# Antibody Fv variants against a BRCT domain-containing protein

The target, a BRCT domain-containing protein: MIVGVQGTSSFDDYKVFLRAMGVALSGMPENDEYFYIYSAGPAKVNAMVMEFVNVSEKGMKSRGKKIKMYKVAPSWIAENFSEINYFAFLSKPSESNSKLVSEAQLNNVEVGIFKY

The starting Fv, numbered sequentially along each chain: VH: QVQLVQSGAEVKKPGASVKVSCKASGYTFTDYSIHWVRQAPGQGLEWMGYIRPSRGITKYNEKFKGKATMTSDTSASTAYMELSSLRSDDTAVYYCARLARKTYQKESYWGQGTTVTVSS VL: DIVMTQSPSTLSASVGDRVTITCKASQSVDYWLAWYQQKPGKAPKLLISDATSLQSGVPSRFSGSGSGTEFTLTISSLQPDDFATYFCQQSYEHPYTFGQGTKLEIK

Modelled complex:
């Protein structure tokens, strides 16, 4: 399973981030061997993804599954929606959605919008 | 070894069109986008857009919409860029490139460039 | 569009000099910045990716620093092969944009 993640520079709520990861995991097919997170940042969101991967790795390995993070530019997400199963966008309630949200929807990618 | 080999120099009159080719080798052509970049004489570099060969998905810099058309032939591992309604200010070197965009793909590969000269 | 502004436009220096080229972005590009070297009649050559990552085969006298909006390319001791034009390029978002270039000339 391939998950894309993007947040805003003001997003800083780890509990909301974990909710987004829980939604992504709920969509993972049982026979998938991989849960890969392509994080488009910014740095705080990358740090949350890294923490989540580090904490989850042992549990995933015990089930014969691999979890990994890849840091990417937002431009990579835009070019690779055909490879992405789920896209999570993380922001404060007052902030506009990024262009990637509408582009994901136009490419029939399942989108989660998570406001703090 | 990754290589991008472009077609040769072109001299055109205003109003004509030109189609530049970019043949890729040394990797799976459909796995990567091919970007096009132009450089006018004595000027900097301008990103024109890309094509993703696997599905023919394109994205254009707004400046070049209607001017450039990007296509590919996956059986020939070749990307193409066609410039229409050429004007003298379309005179430039045109590069194809496979650009680095993620932490595990840090390499960039460039074609040798194709000089297009538009003169009356 | 993200505007990339390089300075200086031209730099005259001697073999053995330490030189610094700066690149400023009109908004944050995080670390998605590349440095290219270009010699006359040749395609650009990637020197540094991700602001700081030196490409294989590039001499260690080249280094990159910075993140967000401000980036620096440093050559610690110029060699004759280093006289060229240098460009920064952001790959954070489309359209990709390049700096205007810095021509490094022999003094």
């Amino acid at each position: 399973m391939i998950v894309g993640v993007q947040g805003t520079s003001s997003f800083d709520d780890y509990k909301v981030f974990l909710r987004a990861m829980g939604v992504a995991l709920s969509g993972m097919p049982e026979n998938d061997e991989y849960f890969y997170i392509y994080s488009a940042g910014p740095a705080k969101v990358n740090a949350m993804v890294m923490e989540f991967v580090n904490v989850s790795e042992k549990g995933m390995k015990s089930r014969g599954k691999k979890i990994k993070m890849y840091k990417v530019a937002p431009s990579w997400i835009a070019e690779n929606f055909s490879e992405i199963n789920y896209f999570a966008f993380l922001s404060k309630p007052s902030e506009s959605n990024s262009k990637l949200v509408s582009e994901a929807q136009l490419n029939n990618v399942e989108v989660g919008i998570f406001k703090y | 070894q990754v290589q991008l080999v472009q077609s040769g120099a072109e001299v055109k009159k205003p109003g004509a069109s030109v189609k530049v080719s970019c043949k890729a080798s040394g990797y799976t052509f459909t796995d990567y986008s091919i970007h096009w970049v132009r450089q006018a004489p004595g000027q900097g570099l301008e990103w024109m857009g890309y094509i993703r060969p696997s599905r023919g998905i394109t994205k254009y810099n707004e400046k070049f919409k209607g001017k450039a058309t990007m296509t590919s032939d996956t059986s020939a591992s070749t990307a193409y860029m066609e410039l229409s309604s050429l004007r003298s200010d379309d005179t430039a070197v045109y590069y194809c490139a496979r650009l680095a965009r993620k932490t595990y793909q840090k390499e960039s590969y460039w074609g040798q460039g194709t000089t297009v000269t538009v003169s009356s | 569009d993200i505007v990339m502004t390089q300075s200086p436009s031209t730099l005259s220096a001697s073999v053995g000099d330490r030189v610094t080229i700066t690149c400023k972005a009109s908004q944050s590009v995080d670390y998605w910045l590349a440095w290219y070297q270009q010699k006359p009649g040749k395609a650009p050559k990637l020197l540094i990716s991700d602001a700081t990552s030196l490409q294989s085969g590039v001499p260690s006298r080249f280094s990159g620093s910075g993140s967000g909006t401000e980036f620096t390319l440093t050559i610690s001791s110029l060699q004759p092969d280093d006289f060229a034009t240098y460009f920064c390029q952001q790959s954070y978002e489309h359209p990709y944009t390049f700096g205007q270039g810095t021509k490094l000339e022999i003094k």

None of these binders has been made or tested, so all structures and outcomes are predictions.

## Variant 1

Problem: Is the variant with heavy-chain R101->Y and K102->W predicted to bind better than the start?

Solution: No, it is predicted comparable, and the start remains the running best. Heavy-chain Y101 trades arginine's salt bridge with target E79 for contact with target W76 and a hydrogen bond to N80. Heavy-chain W102 reaches beyond target V72 and W76 to Y38 and Y70, while heavy-chain T103 stops resting against target K71. Gains and losses may cancel.

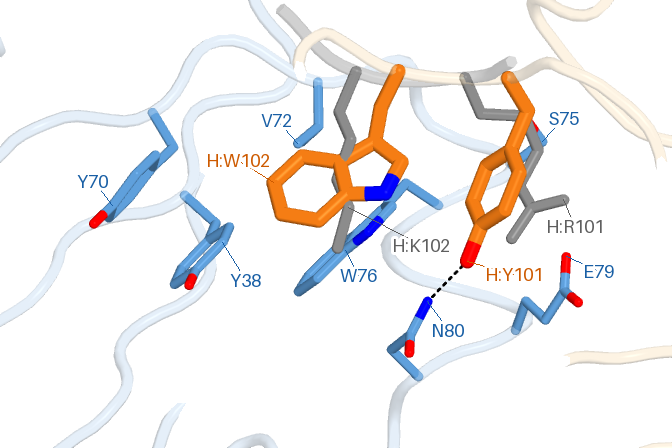
Heavy-chain R101->Y and K102->W near target Y38, Y70, W76 and E79, with old side chains gray, new ones orange and target residues blue. The close-ups each come from a single predicted structure, whose polar contacts are dashed; the text follows the consensus of the predictions, so the two can differ.

## Variant 2

Problem: How would you describe the impact of light-chain Y92->R on binding?

Solution: Strongly negative, by prediction, so it is dropped. Light-chain Y92 lies against target P74 and forms a backbone-to-backbone hydrogen bond with target S75. The arginine variant cannot be placed reliably, leaving its contacts unknown. A ring plausibly suits the nonpolar proline better than a flexible, charged side chain does.

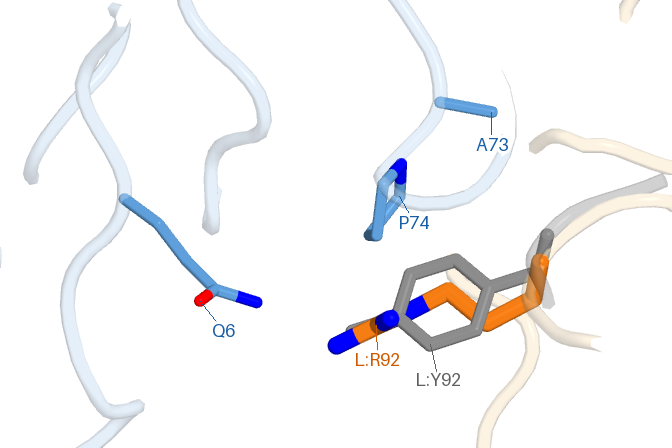
Light-chain Y92->R, overlaid on the earlier design's pose, near target Q6, A73 and P74.

## Variant 3

Problem: Would heavy-chain K102->M make a stronger or a weaker candidate for binding?

Solution: Stronger, the prediction suggests, and it becomes the running best. Methionine keeps lysine's contacts with target V72 and W76 and adds Y38 and Y70. This largely aromatic patch probably accommodates an uncharged side chain more readily than lysine's charged tip.

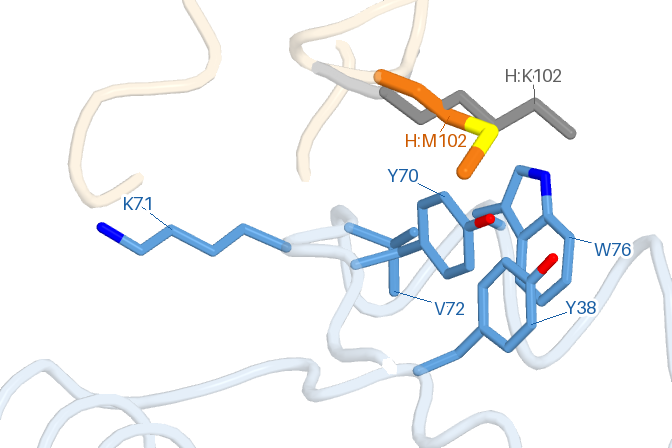
Heavy-chain K102->M among target Y38, Y70, V72 and W76.

## Variant 4

Problem: Does heavy-chain S33->L improve, impair or maintain binding?

Solution: It is expected to improve binding and is carried forward. In CDR-H1, serine's hydrogen bond to target E79 gives way to leucine packing against that residue, perhaps filling the space better.

Shifts elsewhere may contribute. Heavy-chain R101 and Y104 gain hydrogen bonds to target S75 and W76, respectively. Heavy-chain M102 exchanges target Y38 and Y70 for A73, and heavy-chain R52 loses a salt bridge with target E83.

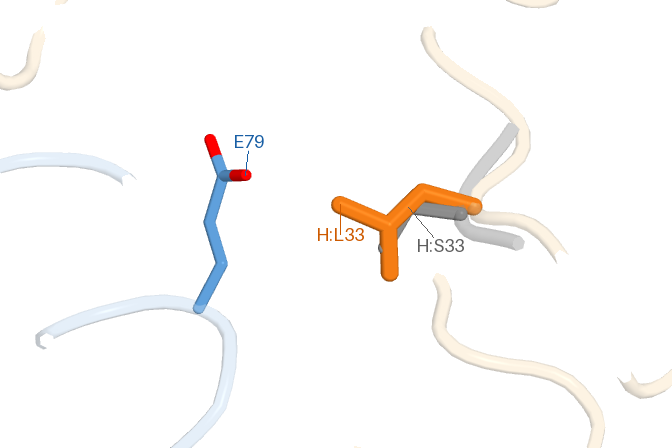
Heavy-chain S33->L beside target E79.

## Variant 5

Problem: Is heavy-chain Y50->F with light-chain S91->R an improvement or a regression over the running best?

Solution: A predicted improvement, and both changes are kept. Heavy-chain F50 still leans on target E79 without the hydroxyl, and light-chain R91 retains the backbone hydrogen bond to target S75. Heavy-chain T103 gains a hydrogen bond to the backbone of target K71, while heavy-chain R101 loses target S75, W76 and E79. These contacts do not clearly explain the gain, and neither change can be credited alone.

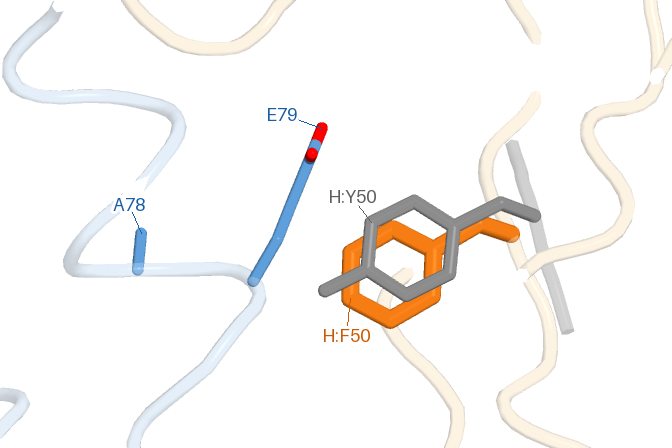
Heavy-chain Y50->F near target A78 and E79.

## Variant 6

Problem: Is the light-chain W32->Y variant predicted to be the better binder here?

Solution: No, it is predicted comparable, so tryptophan stays. In CDR-L1, tryptophan covers target K71, V72 and A73, whereas tyrosine covers V72 and A73 and hydrogen-bonds to their backbone. Light-chain D30 gains a salt bridge with target K71, and heavy-chain R55 leaves target S82. The new polar contacts may compensate for the smaller ring.

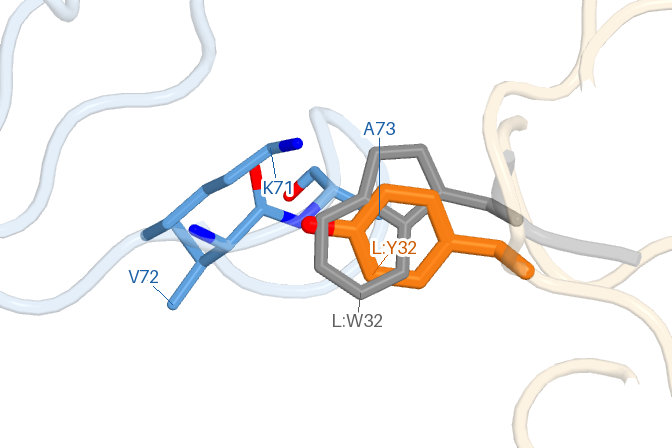
Light-chain W32->Y beside target K71, V72 and A73.

## Variant 7

Problem: How would you describe the impact of heavy-chain H35->F with light-chain Y92->L?

Solution: Negative, as modelled, and neither is kept. Heavy-chain F35 presses against target E79, which histidine only grazes. Light-chain L92 preserves tyrosine's contact with target P74 and backbone bonding to S75, so no lost contact explains the decline. Crowding a carboxylate with phenylalanine or removing the ring beside the proline could each be responsible.

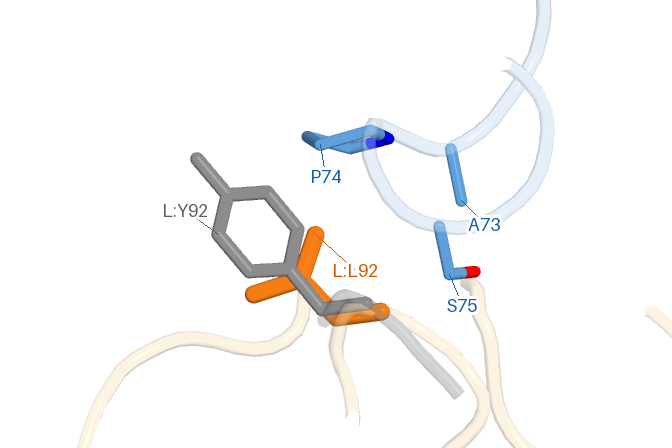
Light-chain Y92->L near target A73, P74 and S75.

## Variant 8

Problem: Would light-chain Y31->G, W32->F and R91->E together make a stronger or a weaker candidate?

Solution: Neither; predicted binding is equivalent, and the running best stands. Light-chain G31 gives up a marginal contact with target K71, while light-chain F32 still covers target K71, V72 and A73. Light-chain E91 keeps the bond to target S75, which uses its backbone and so can survive a charge reversal. Heavy-chain R101 regains target S75, W76 and E79, but heavy-chain T103 loses its bond to target K71.

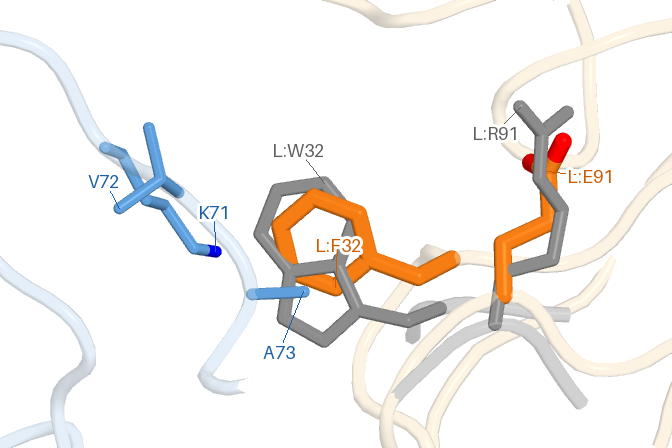
Light-chain W32->F and R91->E with target K71, V72 and A73.

## Variant 9

Problem: Do heavy-chain R55->K, M102->H and T103->P together improve, impair or maintain binding?

Solution: They are predicted to improve it, and all are carried forward. Heavy-chain K55 touches target S82 as arginine does. In CDR-H3, H102 gives up methionine's current contacts with target Y38, Y70 and W76 and takes over threonine's hydrogen bond to the backbone of target K71. Heavy-chain P103 settles against target Y70, and heavy-chain R101 recovers target S75, W76 and the E79 salt bridge. Proline may stiffen the loop in a useful shape, though no single change is isolated.

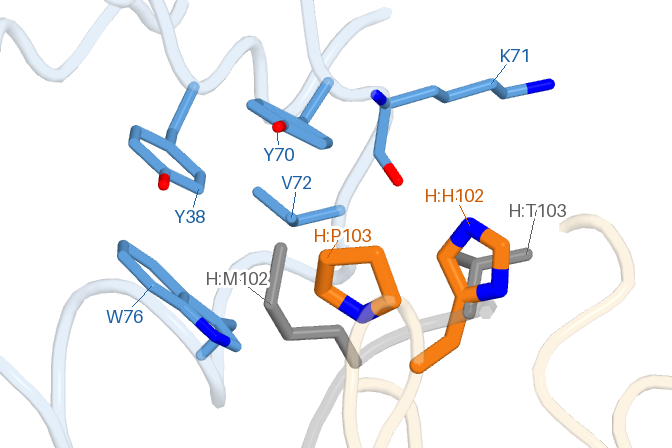
Heavy-chain M102->H and T103->P near target Y38, Y70, K71 and W76.

## Variant 10

Problem: In terms of binding, is light-chain R91->K an improvement or a regression?

Solution: Neither; it is computed to be on par, and arginine stays. Lysine preserves the positive charge and the backbone hydrogen bond to target S75, so the target probably encounters little difference.

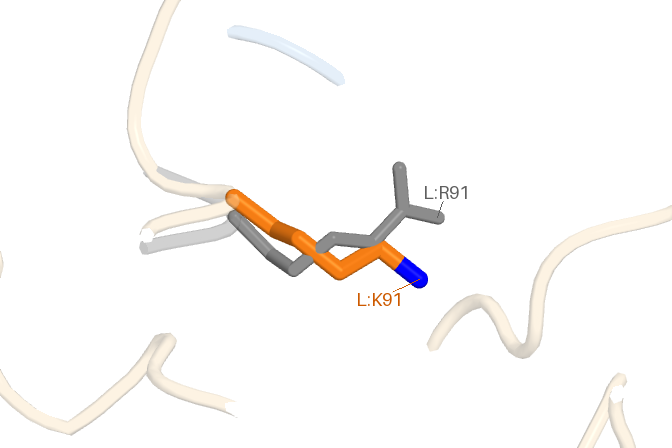
Light-chain R91->K, with no target residue near enough to draw.

## Variant 11

Problem: Is the heavy-chain Y104->D variant predicted to be the better binder here?

Solution: No, it is predicted comparable and is not adopted. Tyrosine hydrogen-bonds to target Y38 and nestles against Y38 and Y70, whereas aspartate only brushes target W76. Heavy-chain R101 also loses its bond to target S75. The contacts do not explain why these losses cost so little.

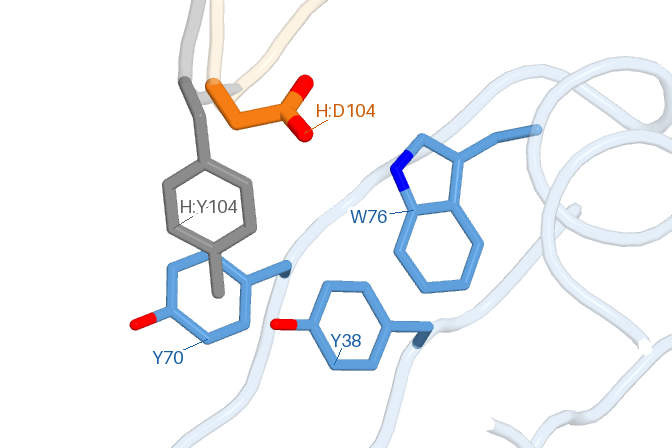
Heavy-chain Y104->D near target Y38, Y70 and W76.

## Variant 12

Problem: How would you describe the impact of light-chain H94->I on binding?

Solution: Negligible, by prediction, so histidine stays. Histidine touches target S75 and E79 and hydrogen-bonds to the latter; isoleucine merely skims target S75, A78 and K99. Light-chain Y96 also loses its bond to target S75. Heavy-chain K55 may compensate through a new hydrogen bond to the backbone of target S82 and a salt bridge with E83.

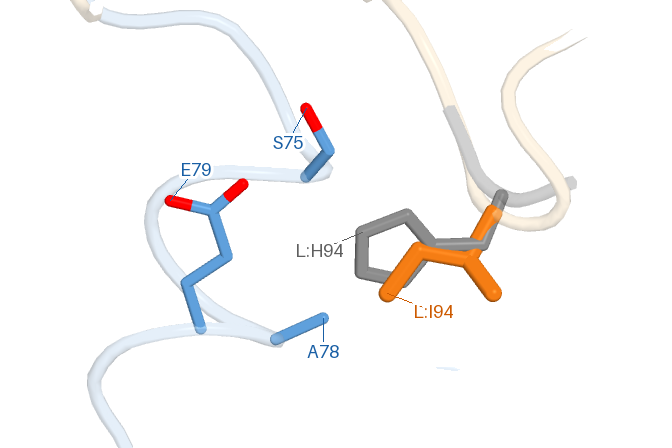
Light-chain H94->I near target S75, A78 and E79.

## Variant 13

Problem: Would heavy-chain F50->K and R52->N with light-chain Y96->K make a stronger or a weaker candidate?

Solution: Far weaker, the prediction suggests, and it is discarded. In the running best, heavy-chain F50 rests on target E79, heavy-chain R52 hydrogen-bonds to target N80 and the E79 backbone, and light-chain Y96 bonds to target S75 and E79. No dependable bound arrangement emerges for the variant. It probably disrupts this grip on the target helix, but the blame cannot be apportioned.

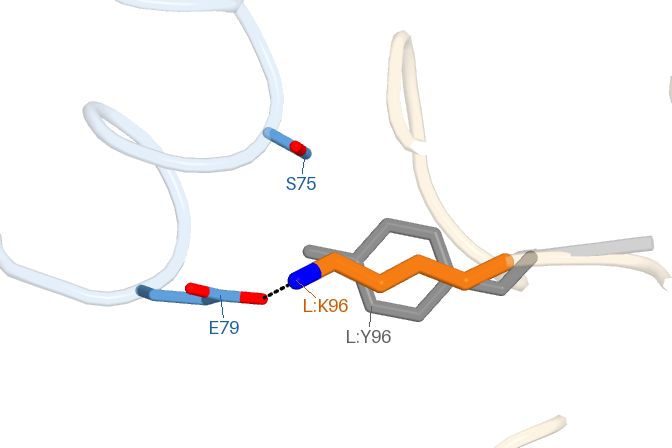
Light-chain Y96->K with target S75 and E79.

## Variant 14

Problem: Does heavy-chain L33->K improve, impair or maintain binding?

Solution: It is expected to impair binding severely, so leucine stays. Lysine still lies against target E79 and even adds a salt bridge, while light-chain H94 loses contact with target S75. The contacts alone do not explain so large a drop. Possibly, stripping water from lysine near heavy-chain R52 and R101, both already positive, costs more than the salt bridge returns.

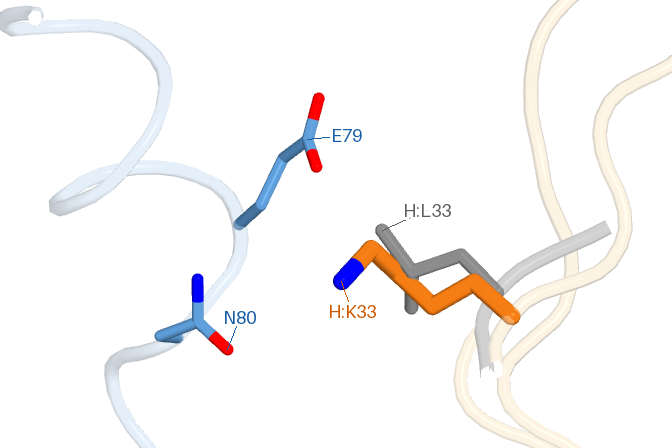
Heavy-chain L33->K near target E79 and N80.

## Variant 15

Problem: Is light-chain W32->V with Y92->L an improvement or a regression over the running best?

Solution: A large predicted regression, and neither is kept. Light-chain V32 reaches only target A73, losing K71 and V72, while light-chain L92 maintains the contacts with target P74 and S75. Since tyrosine and phenylalanine are tolerated at light-chain 32, valine may be too small to span this stretch. Leucine also appears in variant 7, however, and may share responsibility.

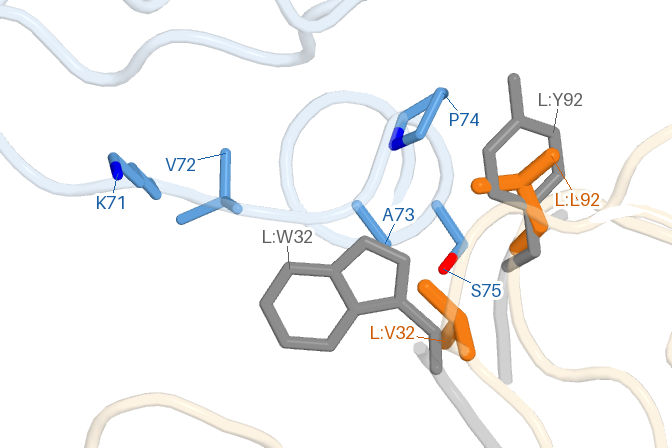
Light-chain W32->V and Y92->L along target K71 through S75.

## Variant 16

Problem: Is the light-chain Y31->V variant predicted to be the better binder here?

Solution: No, it is predicted comparable, and tyrosine stays. Tyrosine now rests against target K71, while valine makes no consistent target contact. Together with the glycine in variant 8, this suggests that the position is peripheral.

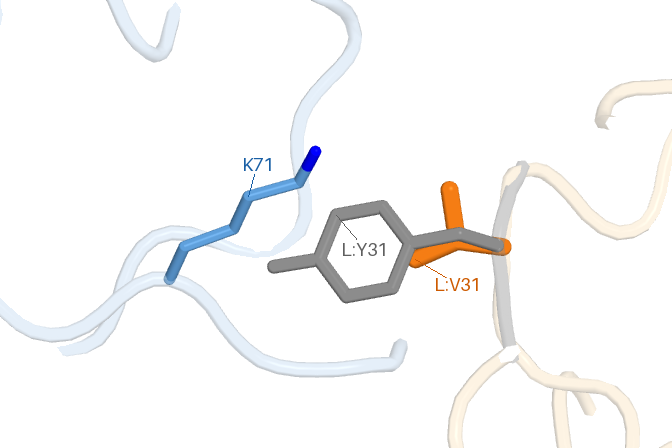
Light-chain Y31->V near target K71.

## Variant 17

Problem: How would you describe the impact of light-chain R91->D on binding?

Solution: Negligible, as modelled, so arginine stays. Aspartate keeps the backbone hydrogen bond to target S75, although light-chain Y96 loses its hold on that serine. With either charge tolerated, light-chain 91 appears to contribute mainly through its backbone.

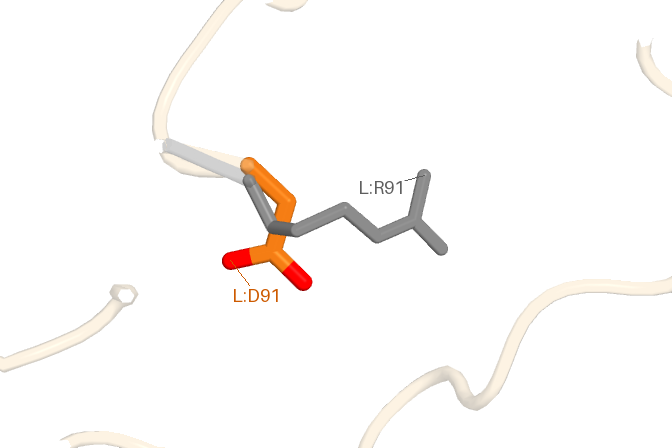
Light-chain R91->D, with no target residue close enough to show.

## What this target wants from a binder

The overall best is variant 9, predicted to bind far better than the start, with a confidently modelled interface. It carries heavy-chain S33->L, Y50->F, R55->K, K102->H and T103->P, plus light-chain S91->R.

Its sequence: VH: QVQLVQSGAEVKKPGASVKVSCKASGYTFTDYLIHWVRQAPGQGLEWMGFIRPSKGITKYNEKFKGKATMTSDTSASTAYMELSSLRSDDTAVYYCARLARHPYQKESYWGQGTTVTVSS VL: DIVMTQSPSTLSASVGDRVTITCKASQSVDYWLAWYQQKPGKAPKLLISDATSLQSGVPSRFSGSGSGTEFTLTISSLQPDDFATYFCQQRYEHPYTFGQGTKLEIK

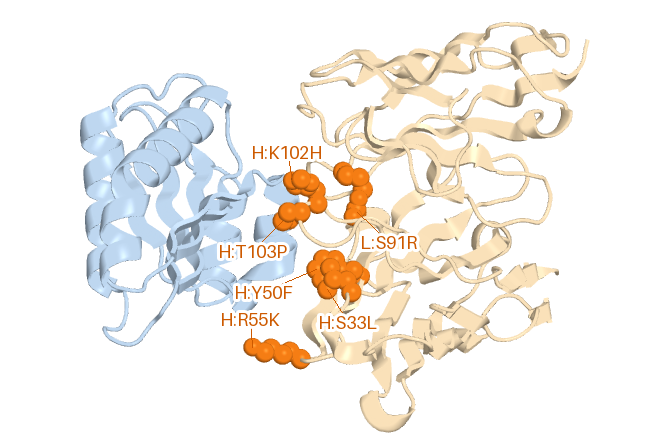
The final complex, with the target pale blue, the binder pale orange and side chains that differ from the start as orange spheres.

The predictions favor surrounding the target's helical S75 and E79 with a mix of packing and polar contacts. Nonpolar heavy-chain L33 and F50 supply packing, heavy-chain R101 supplies the salt bridge, and heavy-chain R52 and light-chain Y96 supply hydrogen bonds, as does the backbone of light-chain 91 and 92.

Along target K71 to P74, they favor an aromatic ring at light-chain 32 and tyrosine at light-chain 92. Near target Y70, they prefer methionine to lysine at heavy-chain 102, and better still the heavy-chain combination of H102, P103 and K55. Light-chain 31, 91 and 94 and heavy-chain 104 tolerate the replacements tried.

The predictions argue against lysine at heavy-chain 33, arginine at light-chain 92, and light-chain L92 paired with either light-chain V32 or heavy-chain F35. They also disfavor combining heavy-chain K50 and N52 with light-chain K96. Although target E79 is acidic, both variants that put lysine in place of its packing partners are predicted to bind far worse.